Engineer: Which surface of the target does this minibinder cover?

Analyst: It covers several strands and the adjoining loops of HypA, a hydrogenase nickel incorporation protein from Clostridia. All structures and binding effects here come from computation, not measurement.

Engineer: The target sequence is MIRTVVCQREGCCGNKFYIETIDNNLEVTCKECGSKYLFDVSYYDFVMLSNCSSCNNDTFKLFRDVEKEGIYAKCSECGEPPEKIYIDADGIQVSYEGKLLHDIKELMYQVDQRVCNLEIKVESMEHSQEVLEESLAYINKYIVDQR

The starting binder is GESLREIIERAYRAIDRGDLEGAREALQEYLRRIDESDEEAREAARAVREFFPRVDREARSYESMSEEDLEELDEILYEAMLASGIRPERYALQ

This is the structural model for those sequences.
């Protein structure tokens, strides 16, 4: 279930906020009373743009999905989420698509390594199976010859 | 009688249990009670009137509504509370 986020300052009921990324924090400022709230986003490696990329409006509504942890934002005029700019380990801006491609390449490398490891294990198992089949053929021949 | 606060709270309780029809009935009663002489009250009432006809073609239950519809429904309740001088519940930092 979804709930509208309201400013927590005593006597304030504002639901529109300015958003700014400052260092490793999102600073959320209530439009009505000016109260500021900080959220640590260092874990996520992005900068959130302070204006809506679709309509250039500078305020956002915040919502909370009670069944999920976290708060998300929508432009107060057009309803689009704020744009995120992804930053690599060197502090250089990358596109979402560029970050996604990098993550996919890393995943594919990991999958390739796992396939190579499986191939080695399969070859080892084939060798062991060949030895076992030879041993069983010898044993079976021994049993039949002593009939 | 049931006050505007009680009507809006009844709508919230219906939404909390996934009862869209209960919420509709509460908000229809809200429309009958609200004095639309105030611009804020007129805007809140208009939002209620426009919401349910649109949603009726798309969804009949809380579970089948889109994220945007659920956001809009909760905002309608937020606006209804403000128009009635009622302090909305806080979910921002908890």
């Amino acid at each position: 279930m979804i709930r509208t986020v309201v400013c927590q300052r005593e006597g304030c009921c504002g639901n529109k906020f300015y958003i700014e990324t400052i260092d490793n924090n999102l600073e959320v400022t209530c439009k009505e009373c000016g109260s500021k709230y900080l959220f640590d986003v260092s874990y996520y490696d992005f900068v959130m743009l302070s204006n809506c990329s679709s309509c250039n409006n500078d305020t956002f509504k915040l919502f909370r999905d009670v069944e999920k942890e976290g708060i998300y934002a929508k432009c107060s005029e057009c309803g689009e989420p704020p744009e995120k700019i992804y930053i690599d380990a060197d502090g250089i801006q990358v596109s979402y698509e560029g970050k996604l491609l990098h993550d996919i390449k890393e995943l594919m490398y990991q999958v390739d390594q796992r396939v190579c490891n499986l191939e080695i294990k399969v070859e080892s198992m084939e060798h062991s199976q060949e030895v076992l089949e030879e041993s069983l053929a010898y044993i079976n021949k021994y049993i039949v010859d002593q009939r | 009688g049931e006050s505007l606060r009680e009507i809006i709270e009844r709508a919230y309780r219906a939404i909390d249990r996934g009862d869209l029809e209960g919420a509709r009935e509460a908000l229809q009663e809200y429309l009958r009670r609200i004095d639309e002489s105030d611009e804020e009250a007129r805007e809140a009432a208009r939002a209620v009137r426009e919401f349910f006809p649109r949603v009726d073609r798309e969804a009949r239950s809380y579970e089948s509504m889109s994220e945007e519809d659920l956001e809009e429904l909760d905002e309608i309740l937020y606006e209804a509370m403000l128009a009635s001088g009622i302090r909305p519940e806080r979910y921002a930092l908890q």

What happens with the binder edits Leu70Gln, Tyr78Phe and Arg90Ser?

Analyst: Predicted affinity rises, making this candidate the incumbent, the design that further edits build on. In helix 4, Gln70 still lies against target Ile2, and Phe78 stays against target Val6 and Asn15, without tyrosine's hydrogen bonds. In the tail loop, Ser90 trades arginine's hydrogen bonds to the target backbone for contact with Val6. No single edit can be credited.

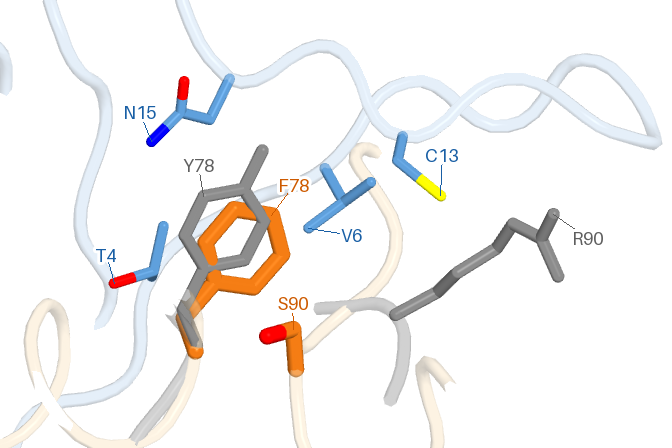
Arg90Ser and Tyr78Phe, with old side chains gray, new ones orange, and target Thr4, Val6, Cys13 and Asn15 blue. Dashes in these pictures mark polar contacts in a single prediction; only those that persist from model to model count as bonds in the text.

Engineer: What about Glu71Leu, Arg87Leu and Tyr91Asn?

Analyst: Together they are expected to hurt. Leu71 keeps its helix 4 packing but cannot reproduce glutamate's hydrogen bond to target Tyr72 or salt bridge to target Lys74. Leu87 loses a hydrogen bond to target Cys12, Asn91 loses its backbone pairing with the target, and the binder shifts.

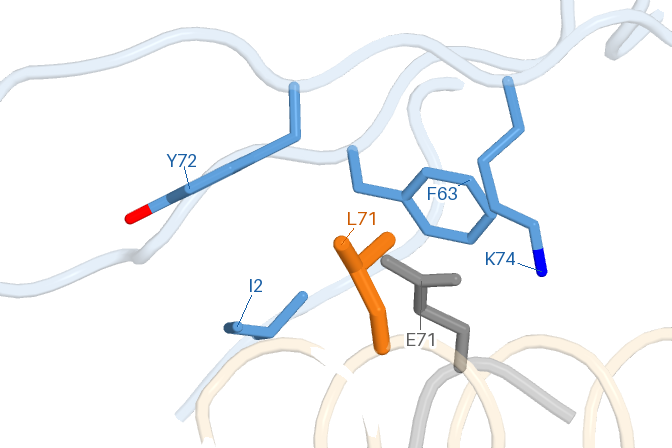
Glu71Leu with target Ile2, Phe63, Tyr72 and Lys74.

Engineer: And Glu71Met with Glu89Met?

Analyst: Predicted affinity falls. Loop position 89 only grazes the target either way. Met71 retains most of the packing but loses both polar bonds, which suggests that hydrophobic bulk alone is insufficient here.

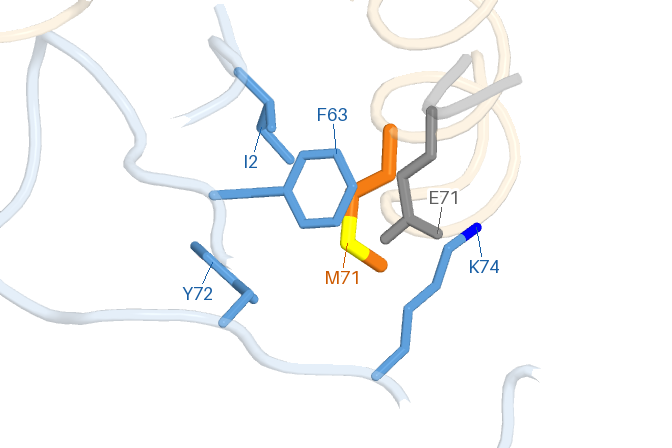
Glu71Met with target Ile2, Phe63, Tyr72 and Lys74.

Engineer: How do Tyr12Lys, Asp16Gln and Glu67Gln fare?

Analyst: This candidate is predicted to bind more weakly. Helix 1 gives up both Tyr12's packing and Asp16's salt bridge with target Arg3. Gln67 still touches target Tyr72 but no longer pairs with Lys74. Removing acids opposite these basic residues plausibly contributes.

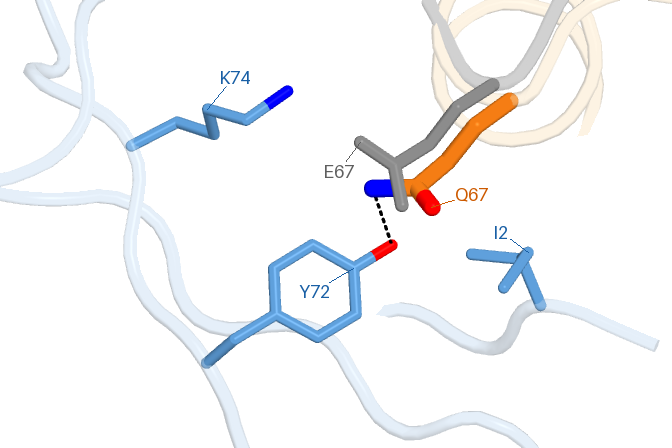
Glu67Gln with target Ile2, Tyr72 and Lys74.

Engineer: What do Tyr62Glu, Phe78Tyr and Leu93Met do?

Analyst: They are expected to hurt greatly. In the incumbent, loop residue Tyr62 touches target Met1 and hydrogen-bonds to the Ile2 backbone, while Leu93 nestles against target Val5, Gln8, Tyr37 and Phe39. The candidate cannot be placed reliably, so its contacts offer no explanation.

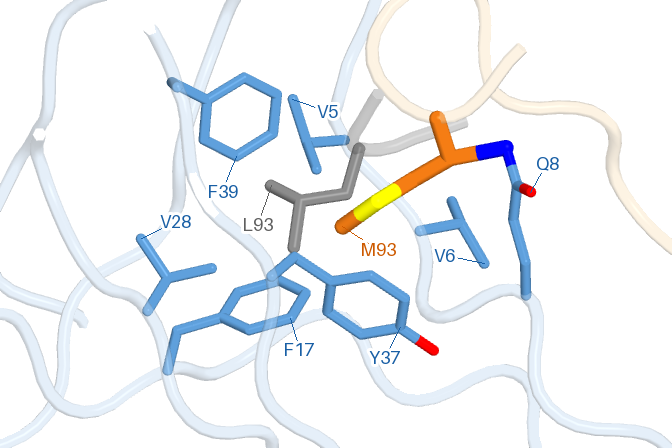
Leu93Met with target Val5, Gln8, Tyr37 and Phe39.

Engineer: And Tyr12Gln, Tyr62Gly and Leu93His?

Analyst: Predicted affinity falls sharply. Gln12 still meets target Arg3, but Gly62 makes no lasting contact, and His93 keeps only target Phe39 of leucine's partners. Losing the ring at 62 and adding polarity at 93 may both cost packing.

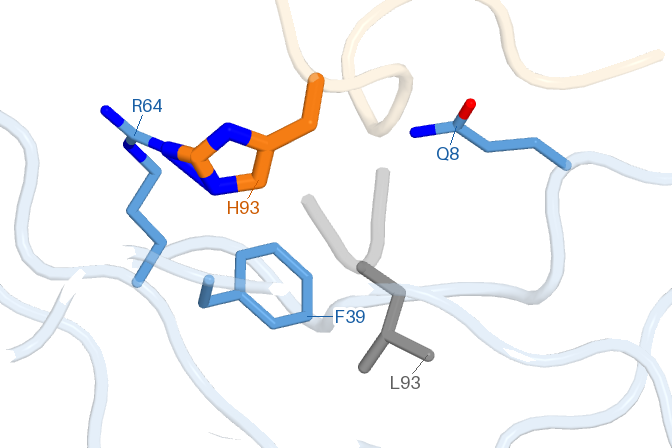
Leu93His with target Gln8, Phe39 and Arg64.

Engineer: What about Asp16Val, Gln70Asn and Glu75Lys?

Analyst: The candidate is predicted to bind much more weakly, and its placement is uncertain. The incumbent's Asp16 and Glu75 form salt bridges with target Arg3 and Lys61, respectively. Both acids go, and Lys75 might repel Lys61. Shortening residue 70 beside target Ile2 could also matter.

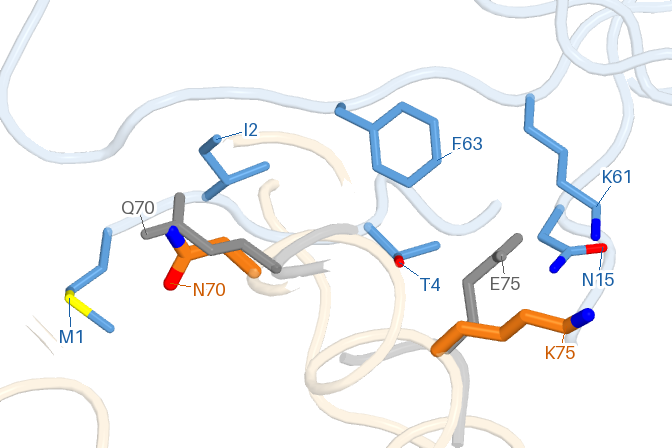
Glu75Lys and Gln70Asn with target Ile2, Lys61 and Phe63.

Engineer: How about Arg46Ala, Phe78His and Leu93Asn?

Analyst: Predicted affinity falls steeply. Position 46, in helix 3, has no stable contact either way. His78 keeps target Val6 but loses Asn15, and Asn93 merely brushes target Tyr37 and Phe39. A small amide probably suits those rings less than leucine does.

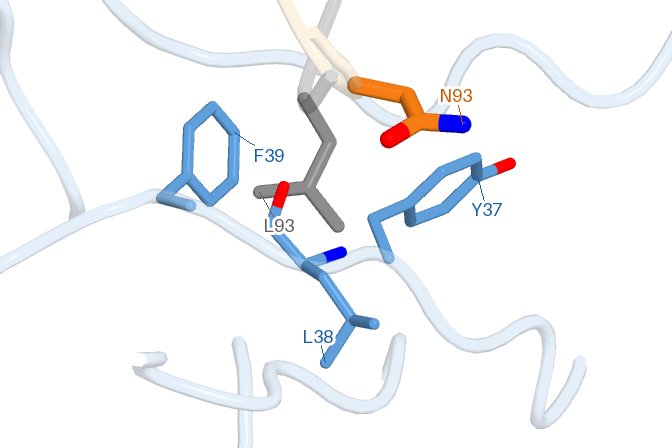
Leu93Asn with target Tyr37, Leu38 and Phe39.

Engineer: And Phe78Tyr with Ala92Leu?

Analyst: The pair is expected to help, and both edits join the incumbent. Tyr78 regains a hydrogen bond to the target's Cys13 backbone. Where alanine touches only target Gln8, Leu92 reaches Val5, Phe17, Tyr37 and Phe39, taking over some of Leu93's contacts, and its backbone bonds to Gln8. Covering that hydrophobic patch is a plausible benefit, though neither edit is tested alone.

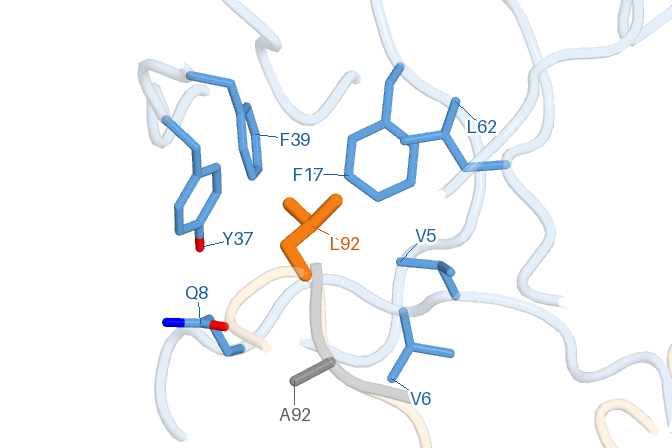
Ala92Leu with target Val5, Gln8, Phe17, Tyr37 and Phe39.

Engineer: What do Arg46Ala and Ser90Thr do?

Analyst: They are expected to hurt. Position 46 again makes no lasting contact. Ser90 hydrogen-bonds to the target backbone at Thr4 and Val6, whereas Thr90 just rests against Val6, and binder Asp74 also loses a bond to Thr4. The added methyl may crowd this close backbone pairing.

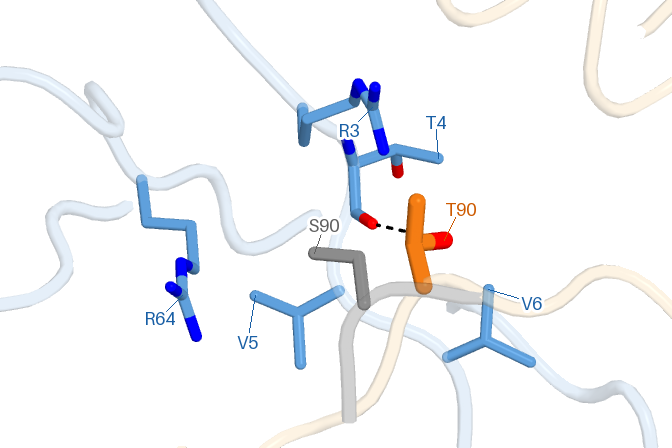
Ser90Thr with target Arg3, Thr4, Val5 and Val6.

Engineer: What about Asp16Met, Glu63Arg and Glu71Lys?

Analyst: Predicted affinity falls a long way, and no dependable bound arrangement emerges. Positions 16 and 63 have little or no contact in the incumbent, so the likeliest cause is reversing the charge at 71, opposite target Lys74.

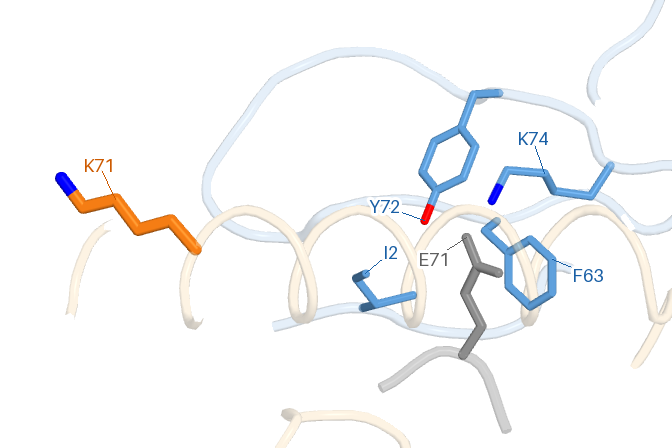
Glu71Lys, overlaid on the incumbent's pose, with target Ile2, Phe63, Tyr72 and Lys74.

Engineer: How do Glu89Lys, Leu92Gln and Leu93Val fare?

Analyst: This candidate is predicted to bind more weakly. Position 89 has little contact to lose, but Gln92 leaves the hydrophobic patch and only skims target Gln8. Val93 settles against target Tyr37 and Phe39, apparently without making up the difference.

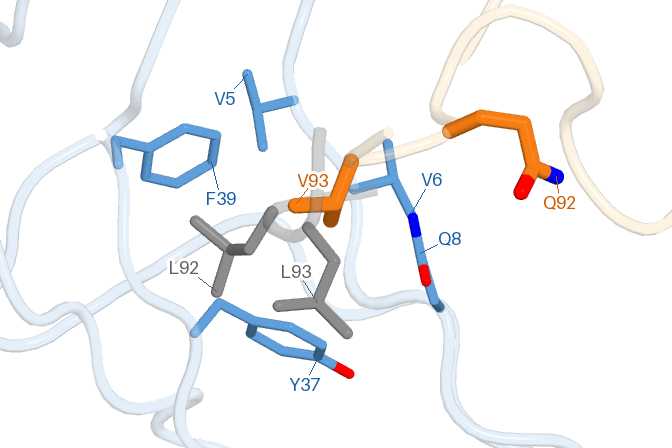
Leu92Gln and Leu93Val with target Val5, Gln8, Tyr37 and Phe39.

Engineer: And Asp74Glu with Leu92Arg?

Analyst: These are expected to hurt badly. In helix 4, the longer Glu74 preserves the salt bridge with target Arg3 but drops a hydrogen bond to Thr4. Arg92 touches only target Gln8, probably because its charge is ill suited to the hydrophobic patch.

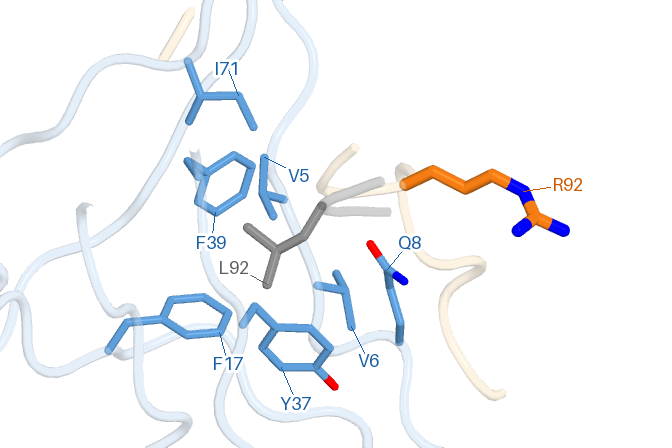
Leu92Arg with target Val5, Gln8, Phe17, Tyr37 and Phe39.

Engineer: What happens with Pro88Phe and Ser90Trp?

Analyst: Predicted affinity falls. Phe88 loses proline's contact with target Cys13, and Trp90 leans on target Val6 without serine's hydrogen bonds. Large rings may keep this part of the tail from lying close to the target.

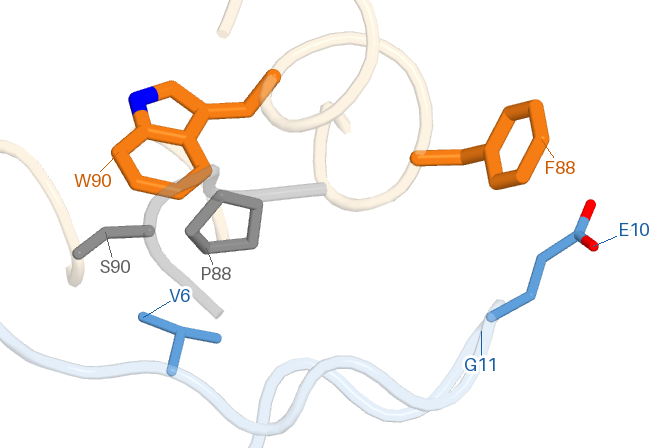
Ser90Trp and Pro88Phe with target Val6, Glu10 and Gly11.

Engineer: How about Glu71Asp and Glu75Ala?

Analyst: The candidate is predicted to bind far more weakly, with no trustworthy placement. Ala75 cannot form a salt bridge with target Lys61, and Asp71, though still acidic, may be too short to reach target Tyr72 and Lys74. Either could be responsible.

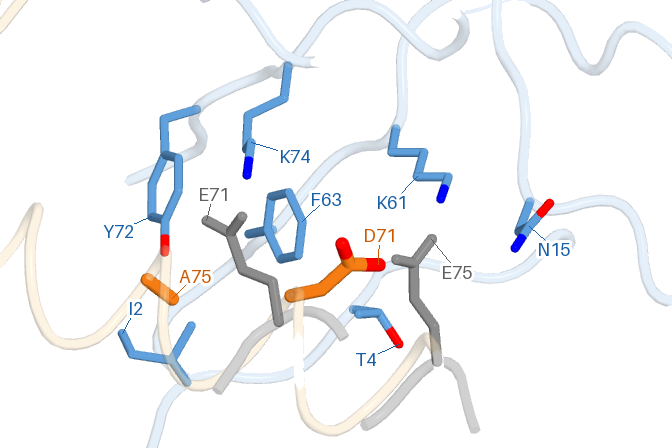
Glu71Asp and Glu75Ala with target Lys61, Phe63, Tyr72 and Lys74.

Engineer: And Asp74Asn with Leu92Gln?

Analyst: Predicted affinity falls sharply. Neutral Asn74 bonds to the target's Ile2 backbone but loses the Arg3 salt bridge and the Thr4 hydrogen bonds. Gln92 keeps only target Gln8. Binder Leu93 picks up target Val5 and Tyr37, seemingly too little to offset the polar and hydrophobic losses.

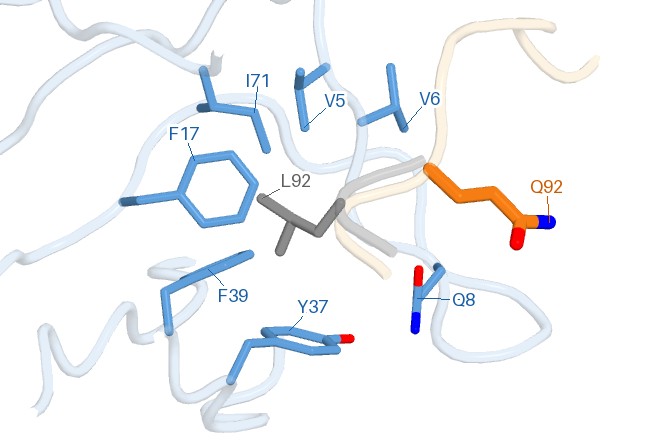
Leu92Gln with target Val5, Gln8, Phe17, Tyr37 and Phe39.

Engineer: Which design comes out best overall?

Analyst: The incumbent carrying Leu70Gln, Arg90Ser and Ala92Leu, with position 78 back at tyrosine, is predicted to bind much more tightly than the start. Its sequence is GESLREIIERAYRAIDRGDLEGAREALQEYLRRIDESDEEAREAARAVREFFPRVDREARSYESMSEEDQEELDEILYEAMLASGIRPESYLLQ

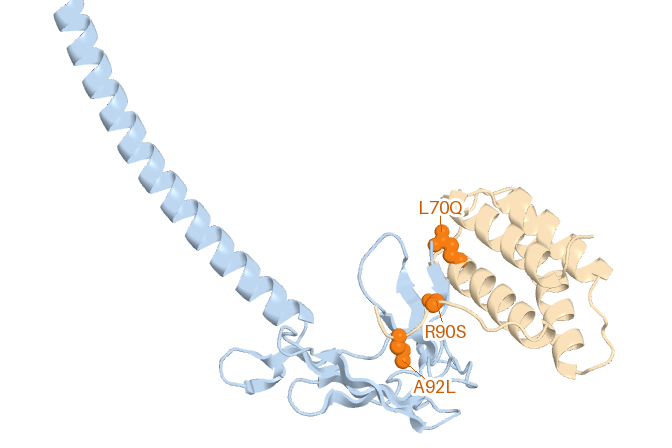
The final complex, with the target pale blue, the binder pale orange, and side chains that differ from the start as orange spheres.

Engineer: So what does this target want from a binder?

Analyst: The predictions favor an acidic helix 4 and a close-fitting tail, although grouped edits leave individual roles inferred. Binder Glu67, Glu68 and Glu71 pair with target Lys74, Asp74 with target Arg3, and Glu75 with target Lys61. Tyrosine or phenylalanine at 78 covers target Val6 and Asn15, while binder Tyr12 and Tyr62 lie against the target's N-terminal stretch.

In the tail, they favor Pro88 against target Cys13, a small Ser90 beside the target backbone, and leucines at 92 and 93, with Leu92 covering target Val5, Phe17, Tyr37 and Phe39. They argue against neutralizing, reversing or resizing the acids at 71, 74 and 75, adding bulk at 88 or 90, removing the ring at 62, or putting polar side chains at 92 and 93.